Engineer: The binder covers a helical face and adjoining loop of the DUF4376 domain-containing protein from Bosea.

The target sequence is: MLLYQTDVGGFFVGQVTADESPLEPGVFLIPAGCVAATPPVVEEGQSARWDGVGWVVVEPAPPPEPPPTTVDDYRFAIQSHLDATARQRNYDGALTCSSYVNSTNPGWAIEALAFVTWRDAVWTYAYAEFGKVQSGEREQPSVAEILAELPTIVWPQ

The starting 63-residue minibinder is: NHHHKSAAELRAERNERIRKLFLAVMDRAAKAGNLTDEAREEFIRLFAALTRRPVEEAREALS

Co-folded model of the target and the binder:
Amino acid sequence: MLLYQTDVGGFFVGQVTADESPLEPGVFLIPAGCVAATPPVVEEGQSARWDGVGWVVVEPAPPPEPPPTTVDDYRFAIQSHLDATARQRNYDGALTCSSYVNSTNPGWAIEALAFVTWRDAVWTYAYAEFGKVQSGEREQPSVAEILAELPTIVWPQ
Amino acid sequence: NHHHKSAAELRAERNERIRKLFLAVMDRAAKAGNLTDEAREEFIRLFAALTRRPVEEAREALS
Repeated sequence: MLLYQTDVGGFFVGQVTADESPLEPGVFLIPAGCVAATPPVVEEGQSARWDGVGWVVVEPAPPPEPPPTTVDDYRFAIQSHLDATARQRNYDGALTCSSYVNSTNPGWAIEALAFVTWRDAVWTYAYAEFGKVQSGEREQPSVAEILAELPTIVWPQ
Repeated sequence: NHHHKSAAELRAERNERIRKLFLAVMDRAAKAGNLTDEAREEFIRLFAALTRRPVEEAREALS
């Protein structure tokens, strides 16, 4: 006996063969969620769904849209960029590099000055652009677009 | 806090904040005996680059 499995949403997921009991004619062990009605033929990307009465052909869902990019996504990407920039000079990250503005060693202090001056310019630019998007002055950019617009650091020689 | 300042006024305020930071760091290095003439010139060149000024203007500003 040929049966057609459905998932919890009623979508066709495969066929199974259920055998009639050899000891009890007319008794079948029918798995839950199976129906005897043959699913319709579907085109690539379509699905067949059992609605409780019959099969319907369901058009492919579009791929899920990614979640909207949030302010926190931009902030995370910018913070990652700051950390990567500090690592160019062998600091563990932006926080470590910035801490050397308090150093009495002029070589370390000058690198920290370059970094914190640049870091402040980066955030000043980013928050100005966030304000333009919120006011409708600017169409929301991608993360990659905003990163490409950031000022470039000037390291001491 | 919202202000209507010109672009030139905003740049001047940023450059003055940078200048004050440079002077504080240079003073700390000097008090530790670490502000050599070479180090001072490195601070001056960086300040000039960051504020987009000729080196001689930067030297005067940090003097």

How do they meet?

Analyst: Nothing here is measured in a lab: structures and outcomes are all computed predictions. Two binder helices lay hydrophobic side chains over the target's Pro106, Ile110, Leu113, Ala114 and Thr117. The binder's Arg28 and Asn34 hydrogen-bond to the target backbone at Val101 and Thr104, respectively. Throughout, residues numbered above 100 are the target's, and the others are the binder's.

Engineer: Suppose the second helix has aspartate in place of Ala39. Is this a poorer binder?

Analyst: No, it is predicted to be a better one, and becomes the baseline. Aspartate rests against the target's Pro106 as alanine does, while the binder's Leu46 gains contact with Val154. The contacts show no specific role for the charge.

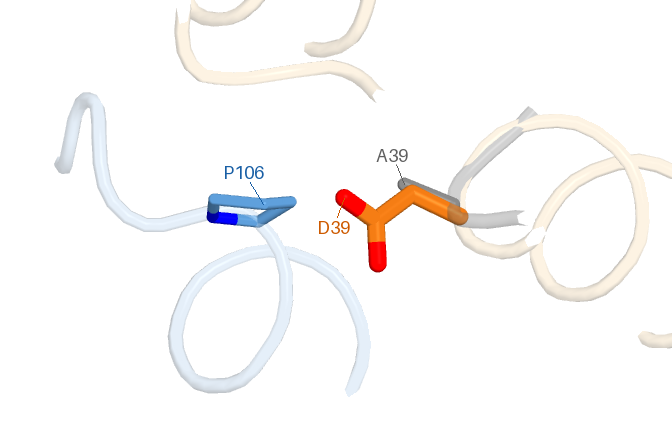
Aspartate (orange) in place of Ala39 (gray), beside target Pro106 (blue). Throughout, dashed lines are the polar contacts of just the one model drawn; some don't hold up in repeat predictions, and the text doesn't count them.

Engineer: Which direction does binding move with phenylalanine in place of Leu46 and arginine in place of Ala49?

Analyst: Upward, by prediction, and both second-helix substitutions carry forward. Phe46 keeps leucine's contacts with Ile110, Ala114 and Val154 and adds Trp155 and Pro156. Where alanine grazes Val154, Arg49 hydrogen-bonds to the backbone of Trp155. Either larger side chain may help secure the target's C-terminal tail.

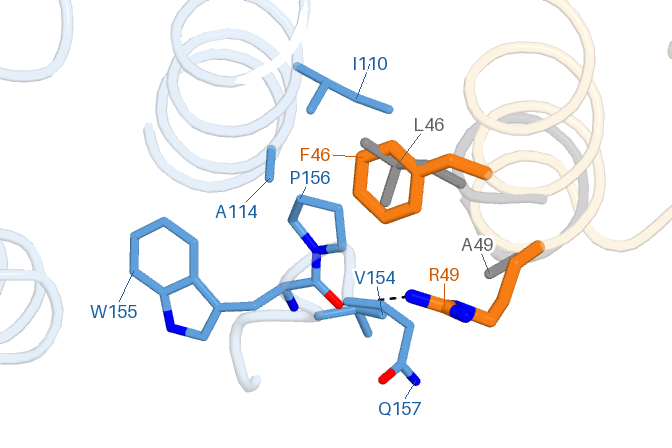
Phenylalanine in place of Leu46 and arginine in place of Ala49, with target Ile110, Ala114 and Val154 through Gln157.

Engineer: With arginine in place of Leu21 and leucine in place of Ala29, both in the first helix, is the binder less sticky?

Analyst: No, it is modelled as stickier, and both join the baseline. Leu21 only brushes Leu113 and Thr117, whereas arginine lies along Leu113 and Val116 and forms a salt bridge with Asp120, despite the nearby positive Arg119. Leu29 adds Thr104 to alanine's Pro106 contact. Either substitution could supply the gain.

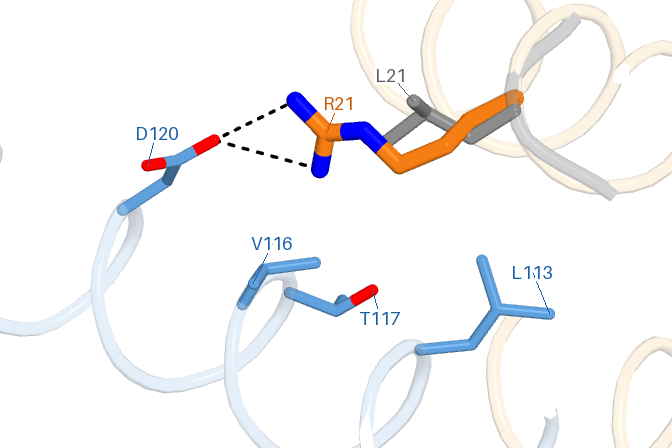
Arginine in place of Leu21, with target Leu113, Val116, Thr117 and Asp120.

Engineer: Would proline in place of Arg21, with phenylalanine in place of Leu29, help or hurt?

Analyst: Hurt badly, the prediction says. Proline gives up the salt bridge and most packing, and generally disrupts helices. Phe29 adds contacts with Asn105 and Ala109, but the binder's Asn34 loses its hydrogen bond. The baseline stays.

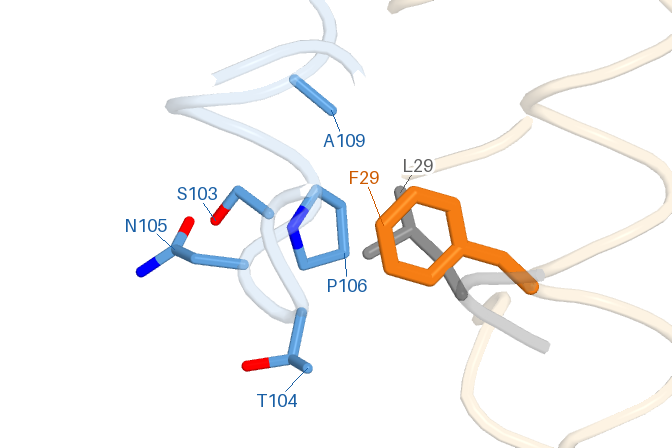
Phenylalanine in place of Leu29, with target Ser103 through Pro106 and Ala109.

Engineer: If arginine in place of Leu10 and leucine in place of Val25 are the only differences from the baseline, does binding remain the same?

Analyst: No, predicted binding falls sharply. Position 10 has no stable target contact either way. Further along the first helix, Leu25 reaches Ala109 and Ile110 besides Leu113, but the binder's Arg21, Glu42 and Phe43 lose some packing. The extra bulk may crowd them.

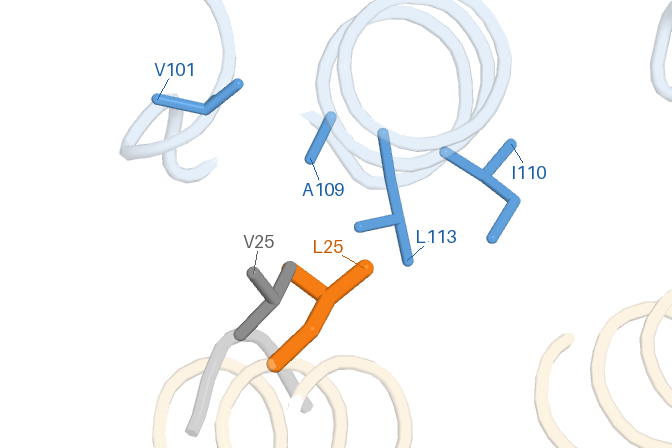
Leucine in place of Val25, with target Val101, Ala109, Ile110 and Leu113.

Engineer: Does binding get worse or better with leucine in place of Asp39 and glutamine in place of Arg49?

Analyst: Much worse, as computed. Leu39 still meets Pro106, while Gln49 trades the Trp155 backbone bond for contact with Val154. Losing that bond may matter, as may removing either charge.

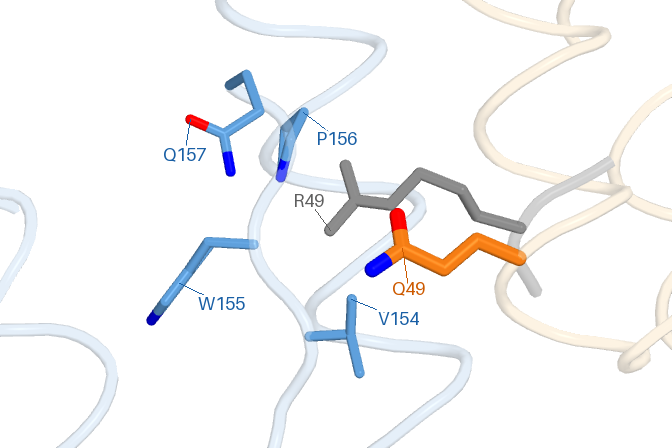
Glutamine in place of Arg49, with target Val154 through Gln157.

Engineer: Suppose the second helix has isoleucine in place of Leu50. Is this variant a poorer binder?

Analyst: No, it is predicted to be about as good, and the baseline keeps leucine. The similarly sized isoleucine retains Val154 and adds Thr117, while Asn34 loses its hydrogen bond.

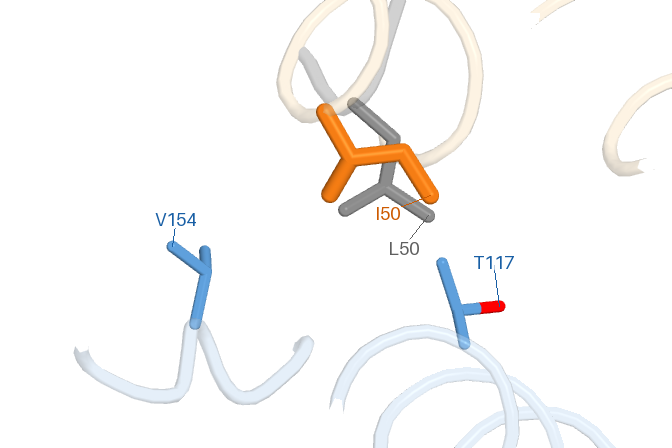
Isoleucine in place of Leu50, with target Thr117 and Val154.

Engineer: Which way does binding move with phenylalanine in place of Leu50?

Analyst: Steeply downward, in the prediction. The ring meets Thr117 instead of Val154. Elsewhere, Arg21 loses Val116, Val25 loses Leu113, and Asn34 loses its hydrogen bond, suggesting that the ring fits only by disturbing the wider interface.

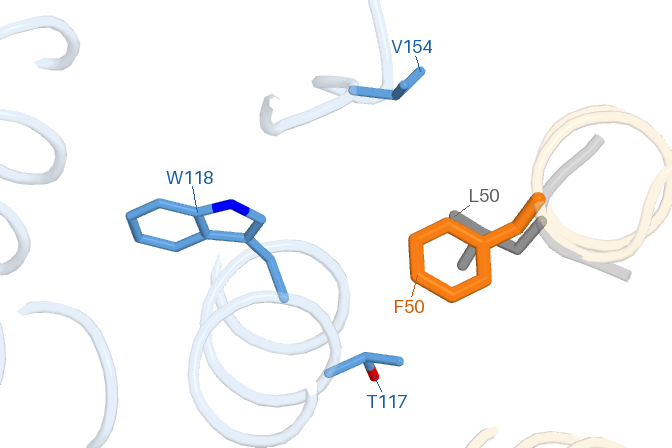
Phenylalanine in place of Leu50, with target Thr117, Trp118 and Val154.

Engineer: With isoleucine in place of Arg21 and leucine in place of Ala32, does the binder become less sticky?

Analyst: Yes, far less as modelled, and it shifts on the target. Isoleucine touches Leu113 but misses Val116 and cannot pair with Asp120. Position 32 makes no lasting contact either way, so losing arginine is the likelier cause, though it is not isolated.

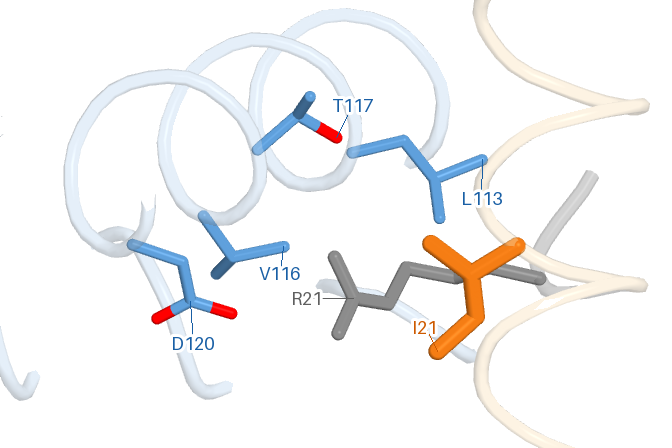
Isoleucine in place of Arg21, with target Leu113, Val116, Thr117 and Asp120.

Engineer: Would histidine in place of Phe46 help or hurt the interaction?

Analyst: It is expected to hurt. Histidine keeps phenylalanine's partners except Trp155, and the binder's Leu50 loses Val154. A smaller, more polar ring probably suits this hydrophobic patch less well.

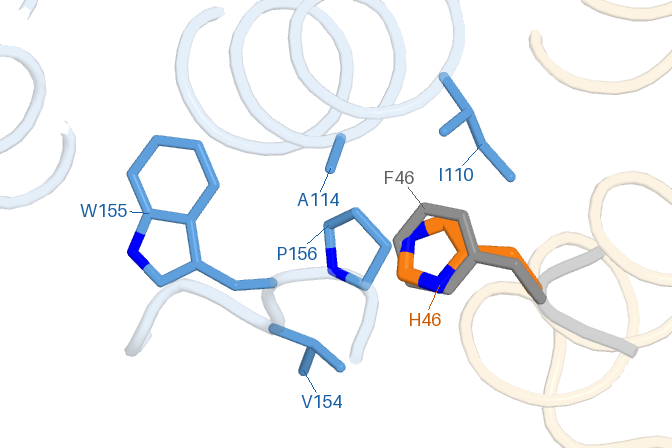
Histidine in place of Phe46, with target Ile110, Ala114 and Val154 through Pro156.

Engineer: If the only differences are isoleucine in place of Phe22 and glutamine in place of Arg28, does binding stay the same?

Analyst: No, computed binding drops greatly. Ile22 preserves the contact with Leu113, but the shorter Gln28 loses the Val101 backbone bond and only skims Asn102. Arg21 also loses Val116 and its salt bridge, so the pair may loosen the first helix at separate anchors.

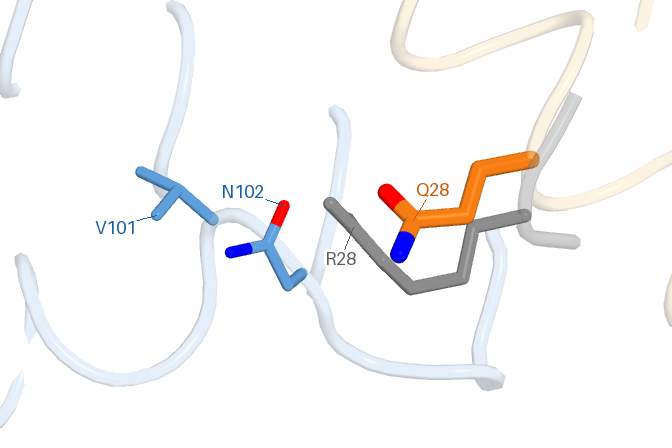
Glutamine in place of Arg28, with target Val101 and Asn102.

Engineer: Is binding worse or better with serine in place of Ala32 and glutamate in place of Arg52?

Analyst: Better, by prediction, and this variant becomes the baseline. Neither position 32 in the first helix nor position 52 in a loop touches the target consistently, before or after, and Asn34 loses its hydrogen bond. The contacts do not explain this gain.

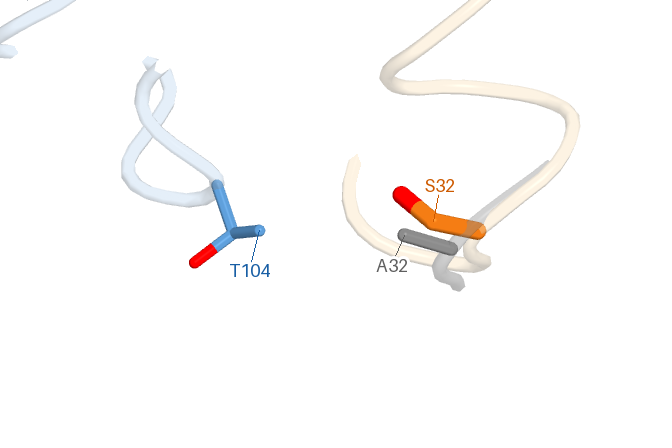
Serine in place of Ala32, with target Thr104.

Engineer: Suppose there is leucine in place of Arg21 and lysine in place of Phe46. Is the binder poorer?

Analyst: Yes, far poorer in the prediction, and it sits differently. Leu21 lacks the salt bridge and lands on Ala114, Trp118, Ile153 and Val154. Lys46 holds none of phenylalanine's contacts, plausibly because a charge is costly to bury there.

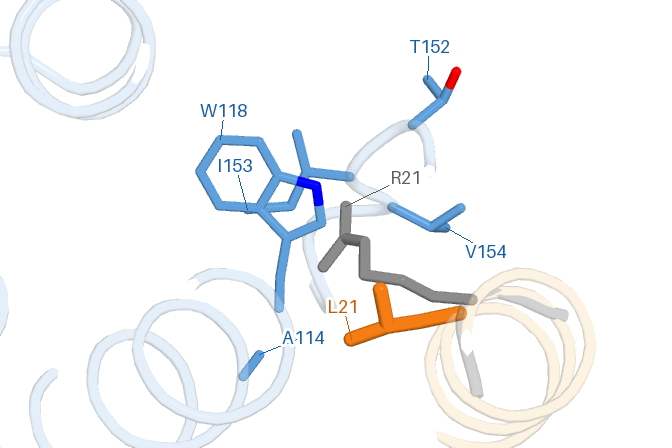
Leucine in place of Arg21, with the old binder overlaid on the new pose, near target Ala114, Trp118, Ile153 and Val154.

Engineer: Which direction does binding move with phenylalanine in place of Leu29 on its own?

Analyst: Far downward, as modelled. The ring again adds Asn105 and Ala109 to Thr104 and Pro106, while the binder's Asn34 loses contact with Thr104. It is probably too bulky beside this target loop, and could account for the earlier loss even without proline.

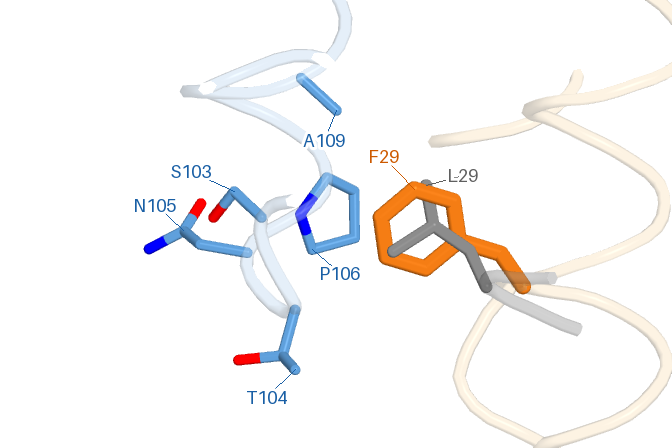
Phenylalanine in place of Leu29, with target Ser103 through Pro106 and Ala109.

Engineer: With threonine in place of Arg28 and methionine in place of Phe46, is the variant less sticky?

Analyst: Yes, it is predicted to be. The baseline's Arg28 bonds to the backbone of Val101, Asn102 and Ser103, whereas threonine makes no stable contact. Met46 retains only Ile110 and Pro156. Either loss could contribute.

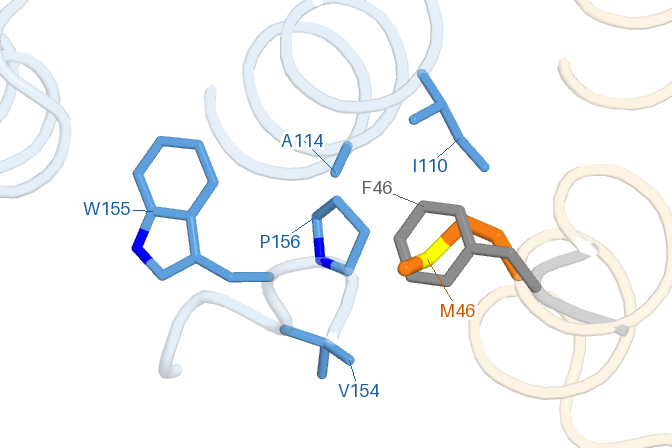
Methionine in place of Phe46, with target Ile110, Ala114 and Val154 through Pro156.

Engineer: Would valine in place of Arg28, with leucine in place of Asp39, help or hurt?

Analyst: Hurt severely, by prediction. The variant cannot be placed reliably on the target, so its contacts are unknown. Valine's side chain cannot make arginine's hydrogen bonds, but Leu39 may share the blame.

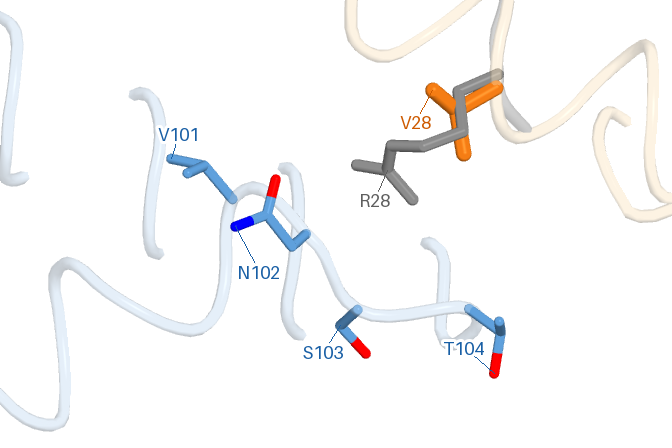
Valine in place of Arg28, with the variant overlaid on the earlier pose, near target Val101 through Thr104.

Engineer: Which design is best overall?

Analyst: The one that acquires Arg21, Leu29, Ser32, Asp39, Phe46, Arg49 and Glu52. It is predicted to bind far better than the starting design, with a confidently modelled interface.

Its sequence is: NHHHKSAAELRAERNERIRKRFLAVMDRLAKSGNLTDEDREEFIRFFARLTERPVEEAREALS

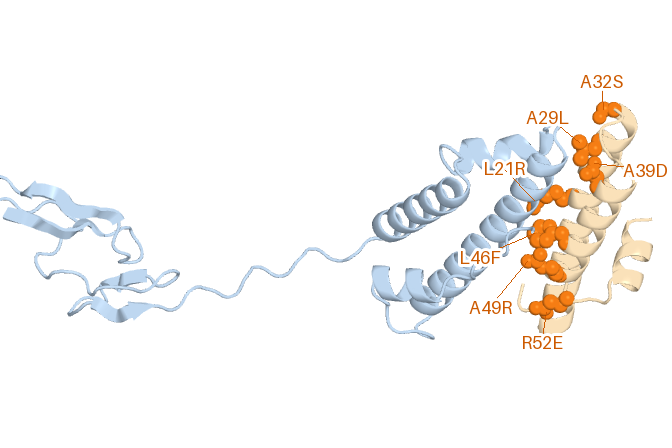
The final complex, with the target pale blue, the binder pale orange and substituted side chains as orange spheres.

Engineer: What does this target want from a binder?

Analyst: The predictions favor a hydrophobic center edged by long polar side chains. On the binder, Phe22, Val25 and Phe43 cover the target's Leu113, while a large nonpolar ring at 46 spans the target's helix and tail. Arginines suit the edges: position 21 pairs with Asp120, 28 bonds to the backbone from Val101 to Ser103, and 49 bonds to the backbone of Trp155, though the evidence for each comes from paired substitutions. Aspartate is favored at 39, as are Ser32 and Glu52 together, for unclear reasons.

The predictions also favor moderate size: leucine at 29, leucine or isoleucine at 50, and probably valine at 25. They argue against phenylalanine at 29 or 50, a polar residue at 46, and shortening the interface arginines. A side chain that touches more of the target does not necessarily improve predicted binding.